Antibody Fv designs against a molybdopterin synthase sulfur carrier subunit

The target was the molybdopterin synthase sulfur carrier subunit from unclassified Euryarchaeota.

Target sequence: MGDAVKAWKISILAFGPLREHIGKEKIELSIVTKTTVMDVIKQFNLEKWVELGLKAAIDGNICSLNSILHDGAEIALLPPVSGG

Starting heavy (HC) and light (LC) chains, each numbered sequentially: VH: EVQLQESGPSLVKPSQTLSLTCSVTGDSITRGRRSWIRKFPGNKLEYMGYISYDGSTYYHPSLKSRISITRDTSKNQYYLQLNSVTTEDTATYYCARTPLKYWGQGTSVTVSS VL: DIVLTQSPATLSVTPGDSVSLSCRASQSVMIFLHWYQQKSHESPRLLIKYATVSLSGIPSRFSGSGSGTDFTLSINSVETEDFGMYFCQQSFGQNKTFGGGTKLEIK

The two are predicted to dock like this:
């Protein structure tokens, strides 16, 4: 109980078929510090999309799925492209 | 209501350092990335760089040798220093939050002898 | 750097006209292309993010389309409040860049 729990608020935008898996185009989510993009992906059971090439952006900037989020971050989740 | 306000000198002599302050109200500067953008005469916009929530910085390569972006979280302010200015640094300077939804009003800076 | 080329540089129209503003990228930026409006003596205002997503409070007459290298901002039935500068901006690369702008002016 020594440290105050920091709850960050982030928003998630989903594109294409990811909207159906998340159920909405945009979601607000409370997270703890040091939460990564991959942690959010796991929370929404989207790991299979990662295997297919899912891409993400933080605040409009394409990023690694291992990127650590920040308070007020906007995450865009983009479906994989076919082929390749 | 989120507000950003630039402040600093409107006139700077060549070879001096331009120092600007962005004061933020209604939002913590540790939310999002805190950017500096400038608009040259002729309506050309340049993204200069940012300071992230963890204090790390990114600078445009053309400015990297001359630019510094810093912050003071206790004052909810962040700062631009641009060293060794020339007349080509004459511009309107904006502070903004990433994503670039929230902008300051801009401050005009002239570099002239 | 990724170069964004906006055309036309100036577009003179009568209120009520519908217009399209072009932004072309020197390489693919996927959907990481954003549109701003800047009126005289004002700061830029984000209209469209991720090529097609309108921000809350933006009039429905504004819409964005495109992906990859070719992007369009459309304004259906221009209103007098819409005159000003329009900029595209890419965020695909770490070196964010803006287009040169399109001035929308009254004919």
């Amino acid at each position: 109980m020594g440290d105050a729990v920091k709850a960050w608020k982030i928003s998630i935008l989903a594109f294409g078929p990811l909207r159906e898996h998340i159920g909405k185009e945009k979601i607000e989510l409370s997270i703890v510090t040091k939460t990564t993009v991959m942690d959010v992906i796991k929370q929404f059971n989207l790991e299979k999309w990662v295997e297919l090439g899912l891409k993400a952006a933080i605040d409009g900037n394409i990023c690694s799925l291992n990127s650590i989020l920040h308070d007020g971050a906007e995450i865009a989740l983009l479906p994989p492209v076919s082929g390749g | 209501e989120v507000q950003l306000q630039e402040s600093g000198p409107s006139l700077v002599k060549p070879s001096q350092t331009l120092s600007l302050t962005c004061s933020v109200t209604g939002d913590s500067i540790t939310r999002g990335r805190r950017s500096w953008i400038r608009k040259f005469p002729g309506n050309k916009l340049e993204y200069m760089g940012y300071i992230s929530y963890d204090g790390s910085t990114y600078y445009h390569p053309s400015l990297k040798s001359r630019i510094s972006i810093t912050r003071d979280t206790s004052k909810n302010q962040y700062y631009l220093q641009l060293n060794s200015v020339t007349t080509e640094d004459t511009a309107t300077y904006y502070c903004a939050r990433t994503p670039l939804k929230y902008w300051g009003q801009g401050t005009s800076v002239t570099v002239s002898s | 750097d990724i170069v964004l080329t906006q055309s036309p540089a100036t577009l003179s129209v009568t209120p009520g006209d519908s217009v399209s503003l072009s932004c072309r990228a020197s390489q693919s930026v996927m959907i990481f292309l954003h549109w701003y409006q800047q009126k005289s003596h004002e700061s830029p205002r984000l209209l469209i993010k991720y090529a097609t997503v309108s921000l809350s409070g933006i009039p429905s007459r504004f819409s964005g389309s495109g992906s990859g290298t070719d992007f369009t901002l459309s304004i259906n039935s221009v209103e007098t409040e819409d005159f000003g500068m329009y900029f595209c901006q890419q965020s695909f690369g770490q070196n964010k860049t803006f287009g040169g702008g399109t001035k929308l002016e009254i004919k």

Every structure and outcome here was predicted by computation, and none was measured in an experiment.

Trial 1, HC R31Q + LC Y50L, ranked worse than the starting baseline. HC R31 had formed a salt bridge with target D71, while LC Y50 lay against target L13, F15, G60 and A76 and hydrogen-bonded to the G60 backbone. The variant could not be placed reliably, so the loss of charge, ring or both may have mattered.

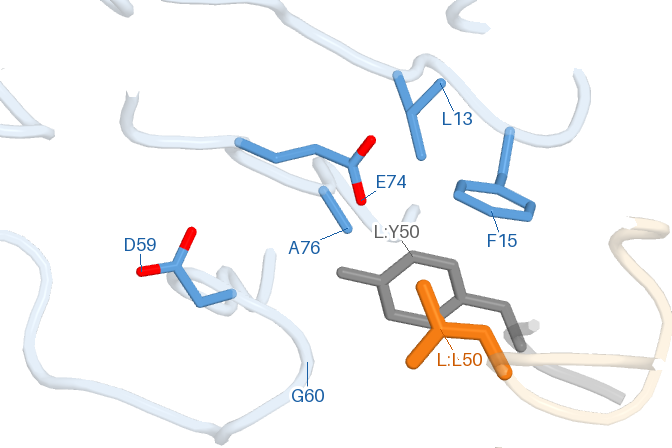
LC Y50L near target L13, F15, G60 and A76, with the old side chain gray, the new one orange and target residues blue. In every panel, a dashed line is a polar contact in that particular model; some don't hold up in repeat predictions, and the text doesn't count them.

With LC I31L + LC F32L in trial 2, the modelled interface improved. LC L31 still met target F15 and L78, and LC L32 kept target I62 and L78 but gave up A57. HC R33 gained contact with target N61, while HC R31 lost its packing against D71. Leucines may fit this hydrophobic surface more comfortably, though neither was tested alone. Both entered the baseline.

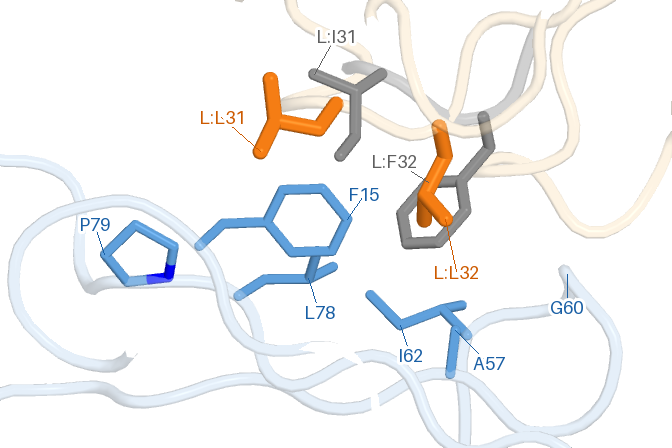
LC I31L + LC F32L with target F15, A57, I62 and L78.

Trial 3, HC G32Y + LC G93T, left the ranking about level. Where glycine had only grazed target D59 and H70, tyrosine rested against both and hydrogen-bonded to the G72 backbone. LC position 93 made no lasting contact either way. The contacts did not explain the lack of gain, and neither edit was kept.

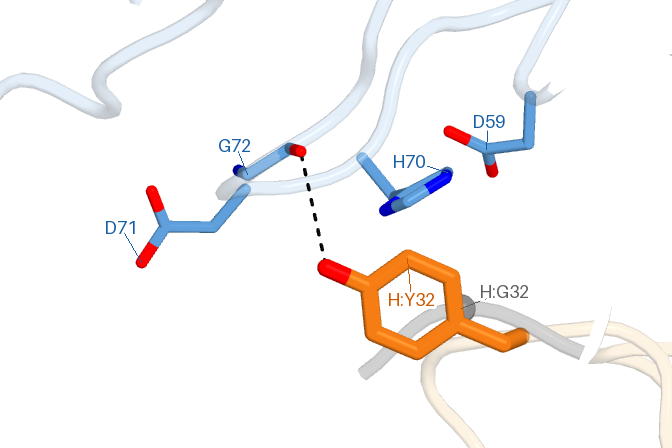
HC G32Y with target D59, H70 and G72.

Predicted affinity was lower for HC Y53R + LC S91K in trial 4. The arginine stayed against target H70 but lacked the tyrosine's hydrogen bond to the I68 backbone. The lysine traded the serine's bond to the target G60 backbone for packing against G60 and N61 and a backbone bond with I62. LC Y50 also lost a bond to target E74, suggesting a disturbance beyond the edited sites.

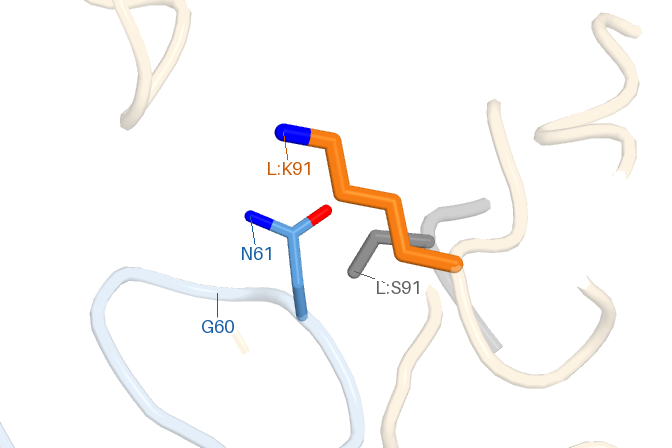
LC S91K beside target G60 and N61.

Trial 5 combined HC G32Y + LC K96L and ranked better. The tyrosine lay against target D59, H70 and G72, again bonding to the G72 backbone. LC L96 withdrew almost entirely from target N61, while LC S91 gained contact with N61 and a backbone bond with I62. Against trial 3, the partner edit made the difference, perhaps because removing the lysine let this target loop settle. Both edits were carried forward.

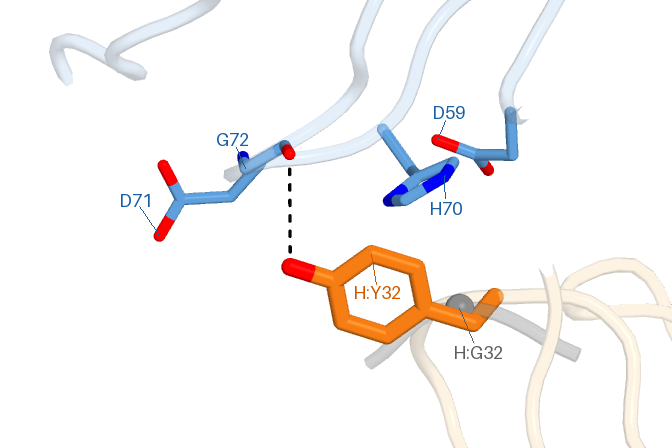
HC G32Y among target D59, H70, D71 and G72.

The modelled interface deteriorated in trial 6, HC Y32W + LC F92R. Tryptophan covered the same target residues as tyrosine but, having no hydroxyl, lost the bond to the G72 backbone. Arginine scarcely reached target I62, on which the phenylalanine had rested. Either loss could have been responsible.

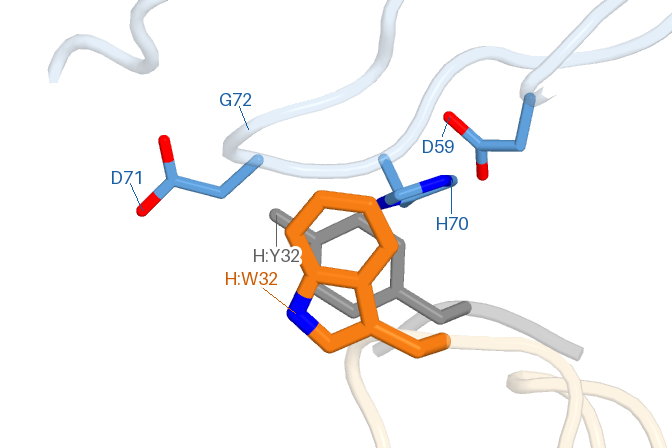
HC Y32W with target D59, H70 and G72.

HC Y32E + LC L31G, in trial 7, ranked far worse. Glutamate replaced the ring's contacts with a negative charge near target D59, which probably repelled it. Glycine left no side chain to meet target F15 and L78, and HC R33 lost its hydrogen bond to target N61.

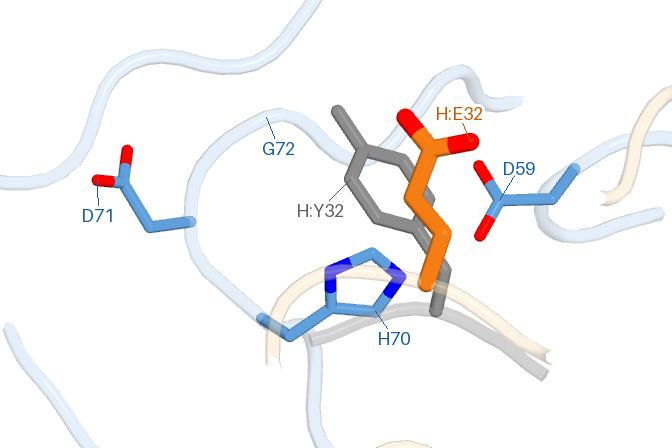
HC Y32E near target D59, H70 and G72.

In trial 8, HC R31E + LC V53Y, predicted affinity was much lower. The salt bridge to target D71 disappeared, leaving only a backbone bond to H70, and HC Y53 lost its bond to target I68. LC Y53 extended the valine's contact with target F15 to L13 and E25. An acid near D71 was a plausible cause, though the bulkier tyrosine could not be cleared.

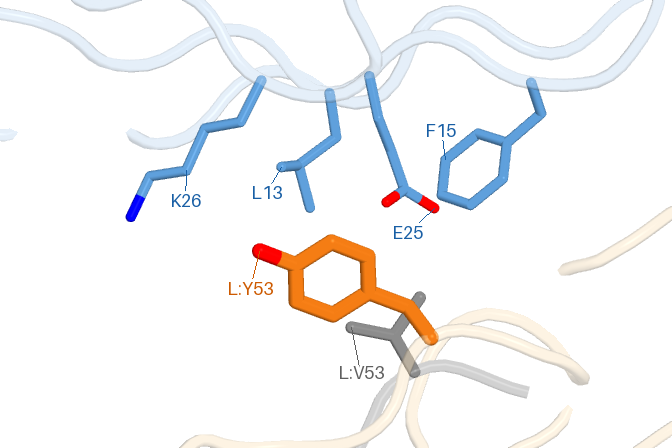
LC V53Y with target L13, F15 and E25.

Trial 9, HC Y53R + LC L32V, made little difference to the ranking. This time the arginine preserved both the target H70 contact and the I68 backbone bond. The shorter valine only brushed target G60, I62 and L78, while LC H34 and LC Y50 gained contact with G60 and A57 respectively, possibly compensating. The baseline stood.

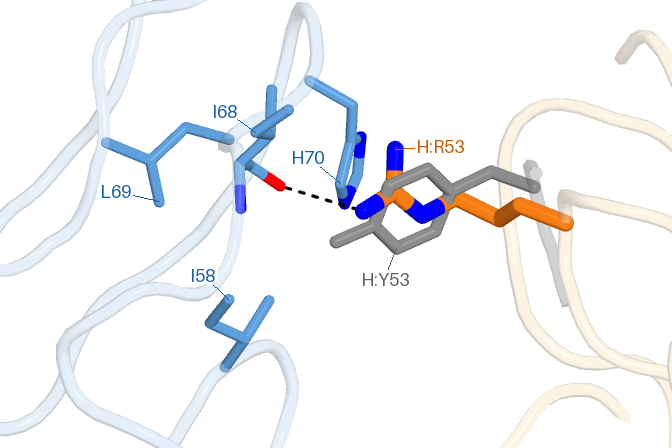
HC Y53R beside target I68 and H70.

HC R31K + LC S91P ranked worse in trial 10. Lysine kept the salt bridge to target D71 but not the arginine's packing or its bond to that residue's backbone. Proline retained target N61 and I62 but had no hydroxyl to offer the G60 backbone. LC L31 also lost target L78, so keeping the charge was evidently not enough.

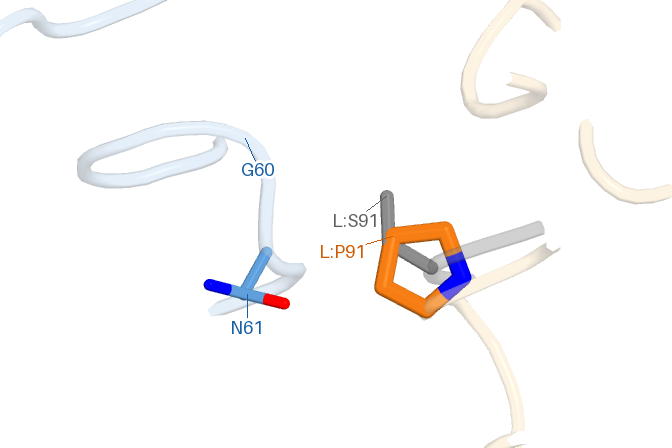
LC S91P next to target G60 and N61.

For HC R31W + LC S91E in trial 11, predicted affinity fell sharply. No dependable binding geometry emerged, so the new contacts were unknown. Tryptophan could not replace the salt bridge to target D71, and glutamate may have been unwelcome among the backbone carbonyls around target G60.

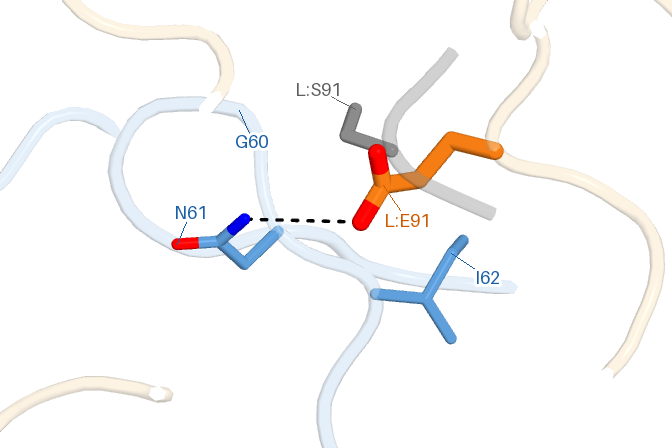
LC S91E with target G60, N61 and I62.

Trial 12 paired HC T98R + LC S91K, and the modelled interface deteriorated markedly. Like the threonine, the arginine only skirted target D59 and N61, forming no salt bridge. The lysine again lacked the serine's bond to target G60. HC Y32 lost its target D59 contact and G72 bond, suggesting that the longer side chains crowded the interface.

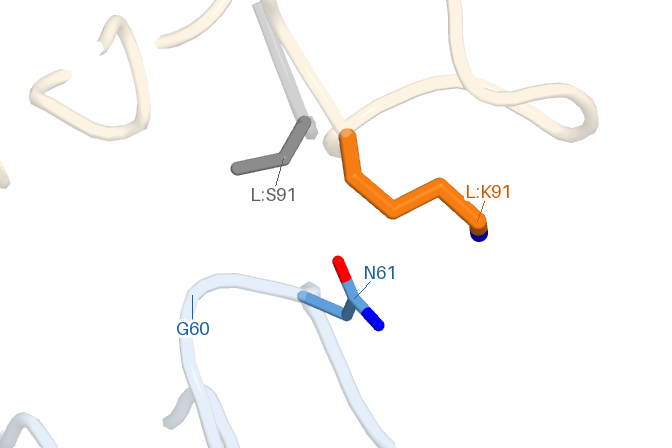
LC S91K with target G60 and N61.

Predicted affinity was higher with HC T98A + LC M30N in trial 13. Alanine remained as marginal to target D59 and N61 as threonine had been. Asparagine gave up the methionine's contact with target K55, kept L78, reached V81 and hydrogen-bonded to the P79 backbone. That bond was a plausible source of the gain, although the edits were not separated. Both joined the baseline.

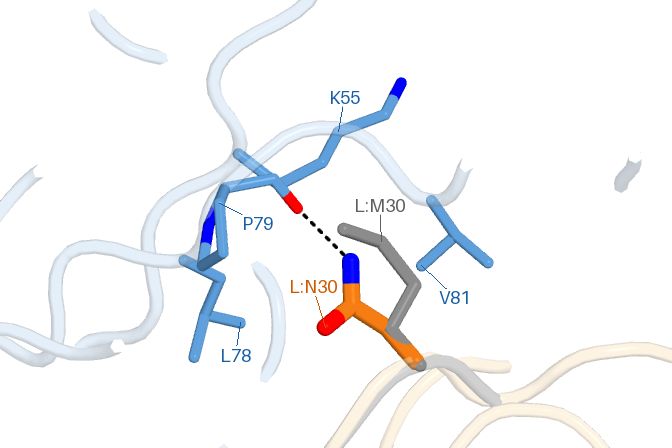
LC M30N with target K55, L78, P79 and V81.

Trial 14, LC L32D + LC K49N, ranked far worse. The prediction did not settle on a trustworthy complex. In the baseline's geometry, aspartate would have put a charge against hydrophobic target I62 and L78, and asparagine would have ended the lysine's salt bridge to target E74.

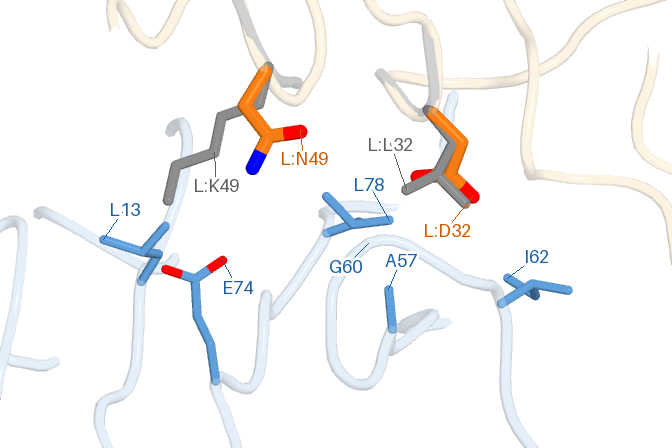
LC L32D + LC K49N laid onto the baseline's pose, with target I62, E74 and L78.

Predicted affinity was essentially unchanged by HC R31S + LC F92M in trial 15. Serine surrendered the salt bridge to target D71 and rested against H70, while methionine kept target I62 and added K55. Either the bridge was dispensable or the methionine offset its loss. Neither edit was adopted.

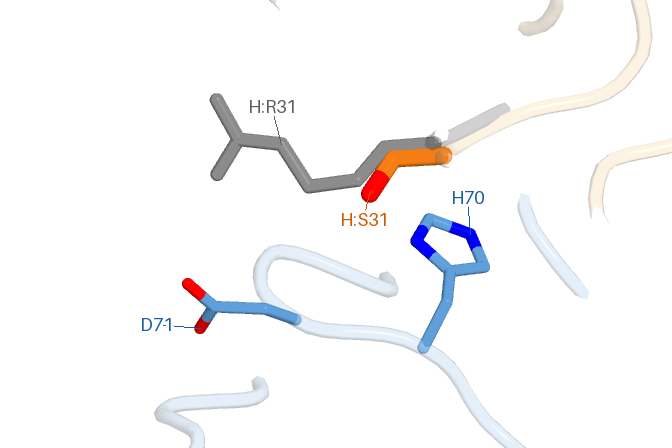
HC R31S beside target H70 and D71.

With HC A98K + LC Y50V in trial 16, the ranking dropped steeply. Valine kept only target F15, losing L13, A76 and the hydrogen bonds to G60 and E74. Lysine reached target D59, but HC Y32 lost its hold on D59 and G72, as it had with arginine at HC position 98.

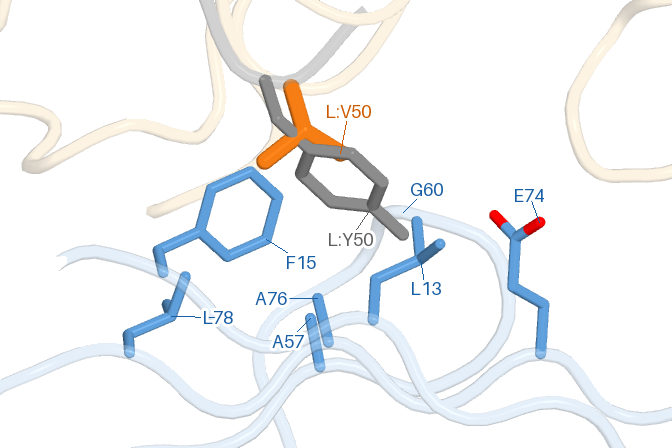
LC Y50V with target L13, F15, G60, E74 and A76.

The best design came from trial 13 and ranked far better than the start, with a confidently predicted interface. It carried HC G32Y + HC T98A + LC M30N + LC I31L + LC F32L + LC K96L.

Its sequence: VH: EVQLQESGPSLVKPSQTLSLTCSVTGDSITRYRRSWIRKFPGNKLEYMGYISYDGSTYYHPSLKSRISITRDTSKNQYYLQLNSVTTEDTATYYCARAPLKYWGQGTSVTVSS VL: DIVLTQSPATLSVTPGDSVSLSCRASQSVNLLLHWYQQKSHESPRLLIKYATVSLSGIPSRFSGSGSGTDFTLSINSVETEDFGMYFCQQSFGQNLTFGGGTKLEIK

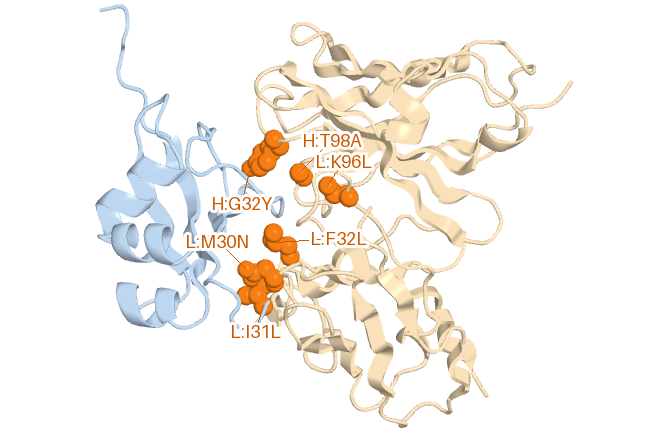
The whole final complex, with the target pale blue, the binder pale orange and side chains that differ from the start as orange spheres.

The predictions favor hydrophobic cover for target F15, I62 and L78, supplied by leucines at LC 31 and 32 and phenylalanine, or perhaps methionine, at LC 92. They also favor side chains that bond to the target's exposed backbone: LC Y50 and LC S91 to G60, HC Y32 to G72, HC Y53 to I68 and LC N30 to P79. The tyrosines added broad packing, especially LC Y50 across target L13, F15 and A76. Positive charges suited LC 49, facing target E74, and HC 31, facing D71, although serine at HC 31 was tolerated in one pairing.

Because all edits came in pairs, the cautions are inferences. The predictions disfavor acids at HC 31, HC 32 or LC 32, long basic side chains at HC 98, replacing the serine at LC 91, and shrinking LC 50 or stripping the side chain from LC 31.